The target is a transcriptional regulator.

Target sequence: MALTRDFTETINARVEKDSQFTIALLDEAIFLFLNGEPETARLILRDIVNATVGFEQLAIETSKPSKSLHRMLSAKGNPTMDNLTAILNVLRKKLNIDINVQTTVISS

Starting nanobody (VHH), numbered sequentially along the chain: EVQLVESGGGLVQAGGSLRLSCAASGSIFSRSIVGWYRQAPGKQRVVVASISTYGSTIYSNSVKGRFTISRDNAKNTVYLQMNSLKPEDTAVYYCWLFDFTLELYWGQGTQVTVSS

This is the structural model for those sequences.
């Protein structure tokens, strides 16, 4: 067997180099929140923050302590909806994107 | 363990079409974001397209309207249909997979060459 895994790259190294990849990660994090996987979603958001604005700038823009923001996006974090929304809004503005949601009815 | 194998590259005249395929081994494909990047000689890799676990697609502006990404979870395969190809689309195309354990994988790439 020549390969069981072709290549592995750390998320931070890739996110720093490519905004389209970062946008795909944000899209997935939002989907995970909506489908009951909030721990994974928070960890993806933490990685996005580290690779884009950083926690120091995020603290400035949200008027919240950096340590509190780190805790909010940890595996054990439990941000309020207001805090989560503020973090997402900073990222949306940094990436210069709109987020659009489409809901469909499941047909029989 | 994940193994990604790209196919479908080649030489094509401008205005032509190619369809790239990428087969993933293992059981994680359906729970992973998958996509394509390309790297032209002397340039950095850039993401071309991605498709989420639930089918939402994202394209770079340079390929919107010309390229279509799709996935077949039953075959563990992601596709890139490339239409209206231009010489600036010449690059090595890599599929990539971001799995639910937060690991990023990519394949060895397939060459696409678009002659004018």
């Amino acid at each position: 067997m020549a390969l069981t895994r072709d290549f592995t790259e750390t998320i931070n190294a890739r996110v720093e180099k490519d905004s389209q990849f970062t946008i795909a990660l944000l899209d997935e994090a939002i989907f995970l929140f909506l489908n009951g996987e909030p721990e994974t979603a928070r960890l993806i958001l933490r990685d996005i923050v580290n690779a884009t604005v950083g926690f120091e700038q995020l603290a400035i823009e949200t008027s919240k302590p950096s340590k509190s923001l780190h805790r909010m996006l940890s595996a054990k974090g439990n941000p309020t909806m207001d805090n989560l929304t503020a973090i997402l809004n900073v990222l949306r503005k940094k990436l210069n994107i709109d987020i659009n949601v489409q809901t469909t009815v499941i047909s029989s | 363990e994940v193994q990604l194998v790209e196919s479908g590259g080649g030489l094509v005249q401008a205005g032509g079409s190619l369809r790239l395929s990428c087969a993933a081994s293992g059981s994680i494909f359906s729970r992973s974001i998958v996509g394509w990047y390309r790297q032209a000689p002397g340039k950095q890799r850039v993401v071309v397209a991605s498709i989420s676990t639930y089918g939402s697609t994202i394209y770079s502006n340079s390929v919107k309207g010309r390229f279509t990404i799709s996935r077949d979870n039953a075959k563990n395969t992601v596709y890139l249909q490339m239409n209206s190809l231009k010489p600036e689309d010449t690059a090595v195309y890599y599929c990539w997979l971001f799995d639910f354990t937060l690991e990023l994988y990519w394949g060895q790439g397939t060459q696409v060459t678009v002659s004018s």

All structures and binding effects here are computed predictions, and none comes from an experiment.

## Mutant 1: position 98

The edit is F to Y at position 98, in the binder's CDR3. The starting design has no reliable placement on the target, so F98 has no contacts to assign. The mutant is expected to be a stronger binder and becomes the incumbent, the best design so far. Y98 rests against target F21 and L25 and hydrogen-bonds to target D47. The added hydroxyl probably anchors a ring that already suits these hydrophobic neighbors.

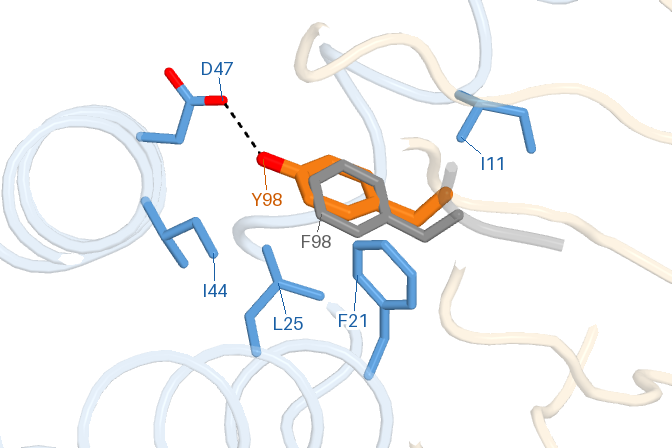
F to Y at binder position 98 near target F21, L25 and D47, with the old side chain gray, the new one orange and target residues blue. These views use one predicted model apiece and draw its polar contacts as dashes; the text follows the consensus of the predictions, so the two can differ.

## Mutant 2: position 52

In CDR2, S to P at position 52 replaces a serine that grazes target D27 and E28. The modelled interaction gets much weaker, and the incumbent stays. The mutant has no dependable pose. Proline restricts the backbone, which this loop may be unable to accommodate with its present sequence.

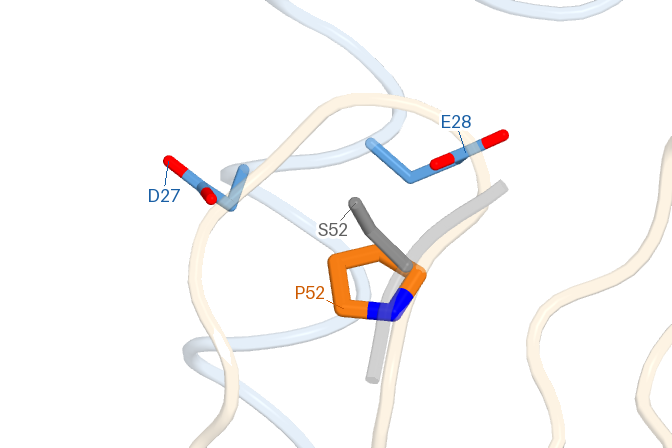
S to P at binder position 52, beside target D27 and E28.

## Mutant 3: position 100

F to R at position 100 changes a CDR3 residue that has no consistent contact with the target. The edit is computed to be favorable and is carried forward. R100 forms a salt bridge with target E37 and lies against target T40. A long, positive side chain likely suits this acidic spot better than an uncharged ring.

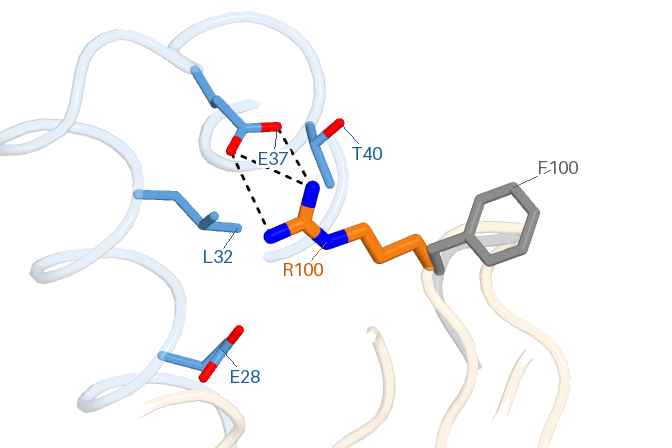
F to R at binder position 100, with target E28, L32, E37 and T40.

## Mutant 4: position 54

The edit is Y to G at position 54, in CDR2, where the tyrosine hydrogen-bonds to target D27 and leans on target F31. This mutant is expected to be a weaker binder and is dropped. G54 only brushes F31. The likely cost is losing the ring and hydroxyl with nothing to compensate.

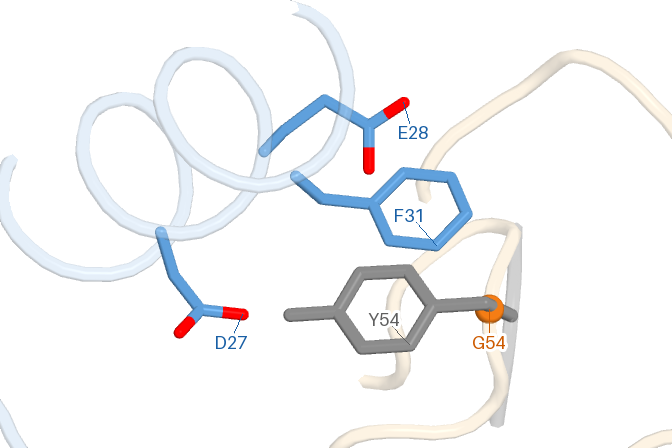
Y to G at binder position 54, with target D27, E28 and F31.

## Mutant 5: positions 54, 59 and 100

This mutant combines Y to I at position 54, Y to F at position 59 and R to F at position 100. Binder Y54 engages target D27 and F31, Y59 in CDR2 skims target Q20, and R100 meets target E37 and T40. The set is computed to be highly unfavorable, so the incumbent stands. No reliable pose emerges. The new side chains cannot supply the D27 hydrogen bond or the E37 salt bridge, which may contribute, but no edit is isolated.

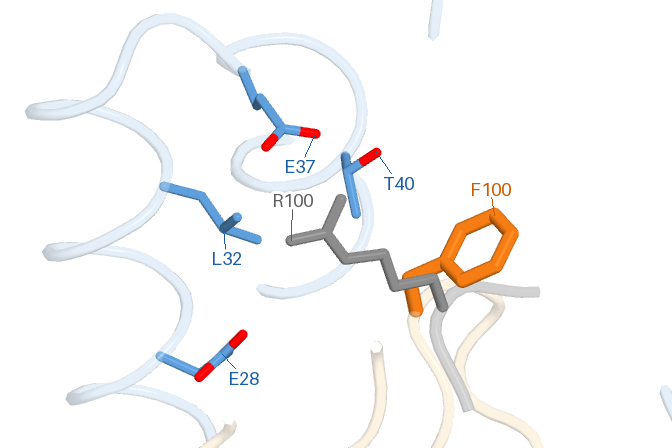
R to F at binder position 100, with target E28, L32, E37 and T40.

## Mutant 6: position 31

R to K at position 31 alters a CDR1 residue with no lasting target contact. The modelled interaction gets stronger, and the mutant takes over as incumbent. K31 keeps the positive charge and likewise forms no stable contact, so the contacts do not explain the gain.

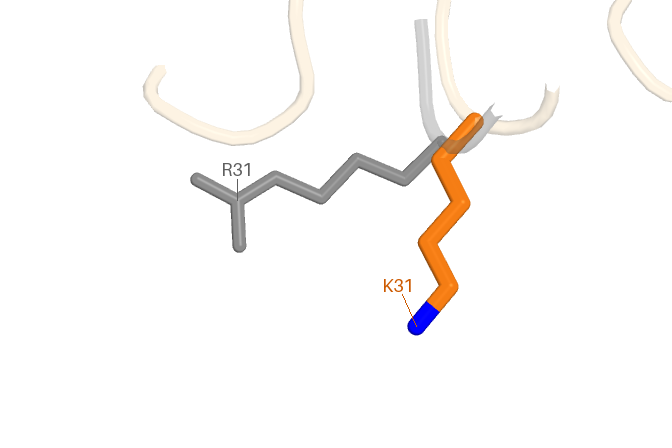
R to K at binder position 31, with no target residue near enough to draw.

## Mutant 7: position 54

Y to V at position 54 replaces the tyrosine that touches target D27 and F31. The result is expected to be a much weaker binder and is discarded. It cannot be placed reliably on the target. Glycine also lacks the ring and hydroxyl yet costs less, so valine's branching next to the backbone may additionally disturb the loop.

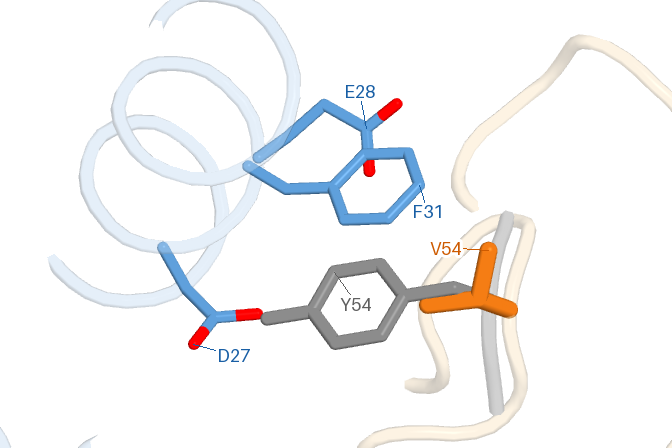
Y to V at binder position 54, near target D27, E28 and F31.

## Mutant 8: position 52

S to P at position 52 returns, now with R100 and K31 in the binder. The serine is still in light contact with target D27 and E28. The edit is computed to be strongly unfavorable, leaving the incumbent in place. The pose is again uncertain, suggesting that edits outside CDR2 do not help this loop accept proline.

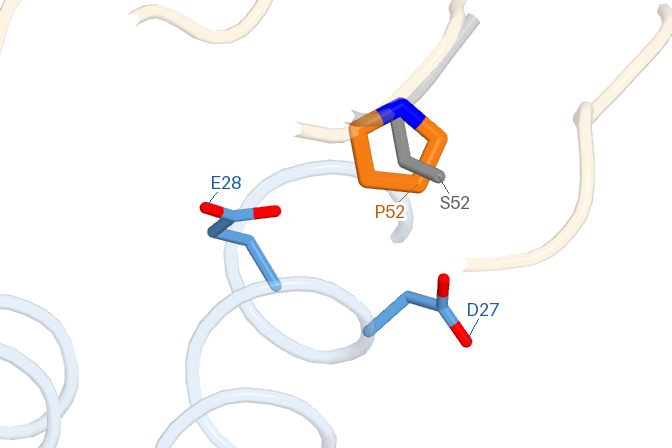
S to P at binder position 52, next to target D27 and E28.

## Mutant 9: positions 34, 102 and 103

The edits are V to L at position 34 in CDR1, and L to R at position 102 and E to N at position 103 in CDR3. Only L102 has consistent contacts, with target L43 and I44. The mutant is expected to be a stronger binder, and all three edits are kept.

R102 retains those contacts and adds a salt bridge to target D47, while L34 and N103 have no regular partners. Arginine plausibly fits because its hydrocarbon stem can stand in for leucine while its tip reaches the acid. The gain still belongs to the set as a whole.

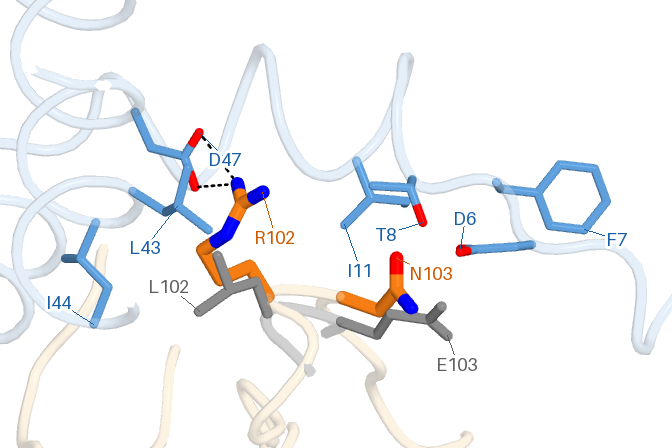
L to R at binder position 102 and E to N at position 103, with target residues including L43, I44 and D47.

## Mutant 10: positions 54, 98 and 104

Here Y to F at position 54 accompanies Y to W at position 98 and L to I at position 104. Binder Y54 contacts target D27 and F31, and Y98 contacts target F21, L25, I44 and D47. L104, in CDR3, also sits against F21. The modelled interaction gets far weaker, and none of the edits is kept. The mutant lacks a trustworthy pose. Lost tyrosine hydroxyls or crowding around F21 could be responsible.

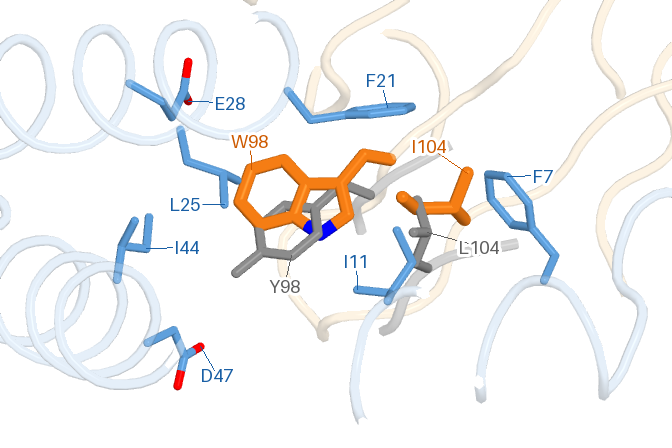
L to I at binder position 104 and Y to W at position 98, with target residues including F21, L25, I44 and D47.

## Mutant 11: positions 54 and 103

Y to I at position 54 is paired with N to R at position 103. Binder Y54 meets target D27 and F31, while N103 has no settled contact. The pair is computed to be very unfavorable and is rejected. I54 still touches F31 but loses the hydrogen bond, and R103 just reaches target T4. Binder V47 also loses contact with target Q20. Isoleucine may share valine's problem with branching, though the second edit prevents a clean attribution.

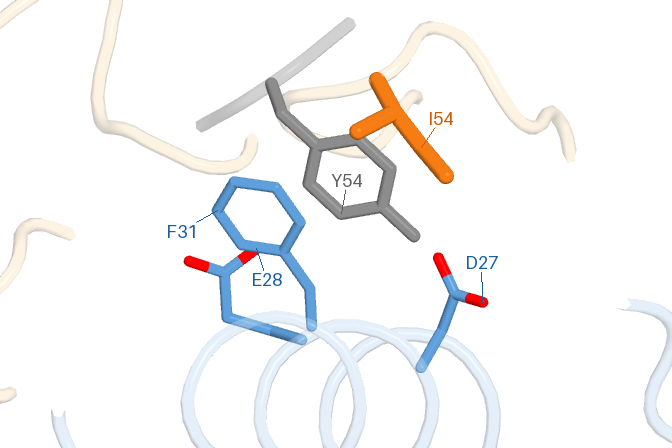
Y to I at binder position 54, with target D27, E28 and F31.

## Mutant 12: positions 58, 59 and 104

The edits are I to G at position 58, Y to K at position 59 and L to M at position 104. Binder I58, in CDR2, rests on target I23, Y59 grazes target Q20, and L104 meets target F21. This mutant is expected to be a weaker binder, so the incumbent remains. K59 and M104 keep their predecessors' contacts, but G58 loses I23. That missing hydrophobic contact is a plausible cause, although it is not tested alone.

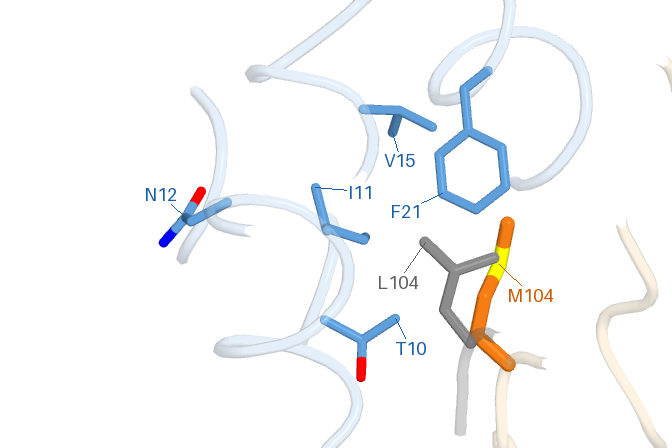
L to M at binder position 104, with target residues including I11, V15 and F21.

## Mutant 13: position 54

Y to G at position 54 is applied to the current incumbent, whose tyrosine still engages target D27 and F31. The modelled interaction gets weaker, and the edit is set aside. G54 has only a faint contact with F31, and binder I33 loses its contact with target L25. As before, the lost interactions appear to go uncompensated.

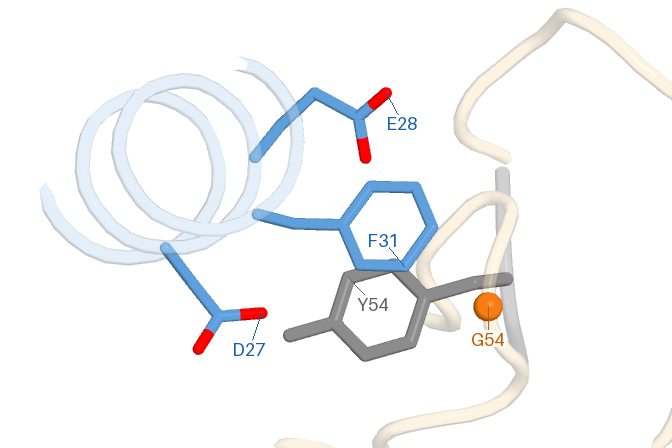
Y to G at binder position 54, beside target D27, E28 and F31.

## Mutant 14: positions 59, 102 and 104

This mutant carries Y to L at position 59, R to W at position 102 and L to N at position 104. Binder Y59 brushes target Q20, R102 contacts target L43, I44 and D47, and L104 touches target F21. It is expected to be a far weaker binder and is not retained. Its placement is unreliable. Removing the charge that pairs with D47 and putting a polar group beside F21 may each contribute.

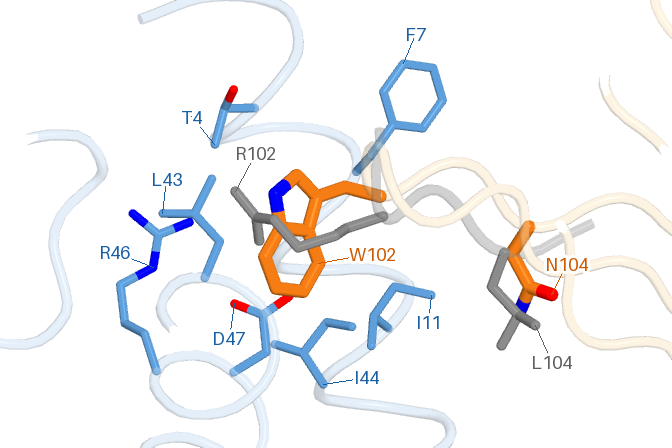
R to W at binder position 102 and L to N at position 104, with target residues including L43, I44 and D47.

## Mutant 15: positions 52 and 54

S to P at position 52 is combined with Y to G at position 54. Binder S52 lightly touches target D27 and E28, and Y54 engages target D27 and F31. The combination is computed to be favorable and becomes the incumbent, although each edit alone was predicted to weaken binding.

P52 sits against target A24 and D27, while G54 grazes target E28 and F31. Binder T53 shifts its packing from E28 to F31, I33 gains target A24, and R100 adds a salt bridge to E28. Glycine's flexibility may let the loop accommodate proline, reseating CDR2 in a way that makes up for the lost tyrosine.

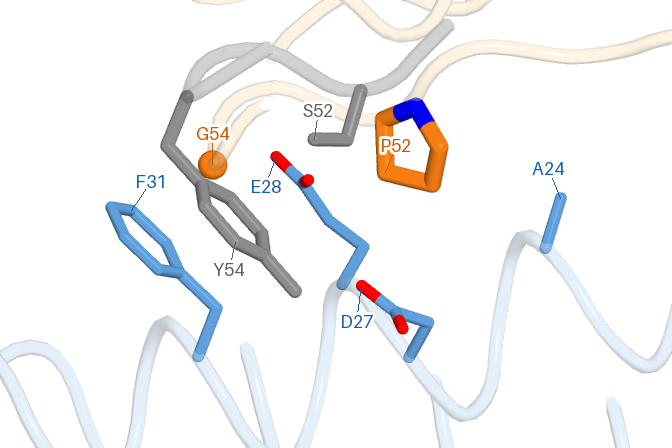
Y to G at binder position 54 and S to P at position 52, with target A24, D27, E28 and F31.

## Mutant 16: positions 33, 100 and 102

The edits are I to F at position 33, R to N at position 100 and R to K at position 102. Binder I33, in CDR1, lies against target A24, L25 and E28. R100 pairs with target E28 and E37 and touches L32 and T40. R102 pairs with target D47 and touches L43 and I44, close to the like-charged R46.

The modelled interaction gets much weaker, and the incumbent holds. No dependable pose is found. Asparagine cannot form salt bridges and phenylalanine may crowd its site, but the individual effects are unresolved.

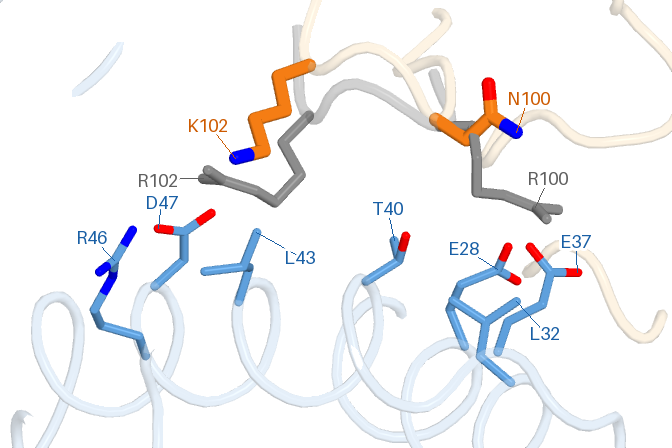
R to K at binder position 102 and R to N at position 100, with target residues including E28, E37 and D47.

## Mutant 17: position 104

L to F at position 104 enlarges a binder side chain that rests on target F21. The edit is computed to be unfavorable and is not adopted. F104 keeps F21 and also reaches target F7 and I11, so the contacts alone do not explain the decline. The rigid ring may fit less comfortably than leucine.

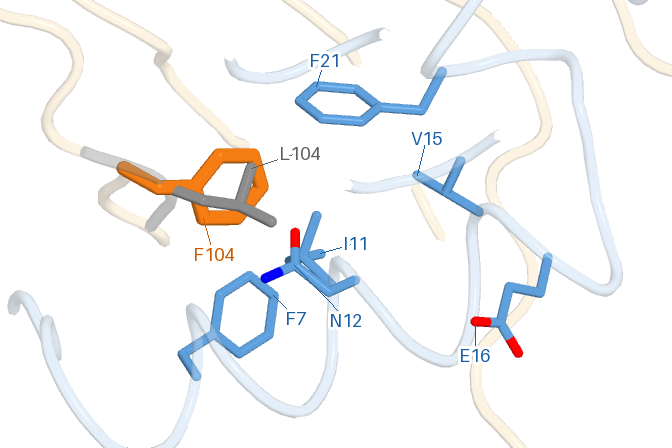
L to F at binder position 104, with target residues including F7, I11 and F21.

## The best design and what the target wants

Mutant 15 is the best design overall. It has a confidently modelled interface and is expected to be a much stronger binder than the start. It carries K31, L34, P52, G54, Y98, R100, R102 and N103.

Final sequence: EVQLVESGGGLVQAGGSLRLSCAASGSIFSKSILGWYRQAPGKQRVVVASIPTGGSTIYSNSVKGRFTISRDNAKNTVYLQMNSLKPEDTAVYYCWLYDRTRNLYWGQGTQVTVSS

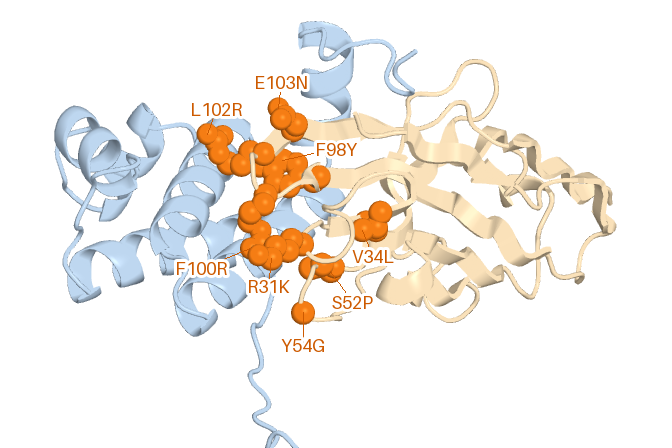
The whole final complex, with the target pale blue, the binder pale orange and side chains that differ from the start as orange spheres.

The predictions favor a binder that covers the target's hydrophobic helical surface and meets the neighboring acids with hydrogen bonds and positive charge. In CDR3, that means tyrosine at 98 for target F21, L25, I44 and D47, arginine at 100 for target E28 and E37, and arginine at 102 for target L43, I44 and D47. Leucine is preferred to phenylalanine at 104, where it joins binder W96 against target F21.

Binder I33 and I58 add hydrophobic cover over target I23, A24 and L25, though neither was edited alone. In CDR2, the predictions favor P52 and G54 together, with T53 and S56 hydrogen-bonding to target E28 and D27. At the edges, binder V47 meets target D18 and Q20, Y105 meets target T4, and W106 meets target I11.

The predictions argue against introducing P52 or G54 alone, branched residues such as valine at 54, and combinations that give up the arginines at 100 or 102. Extra contacts do not by themselves make a design better.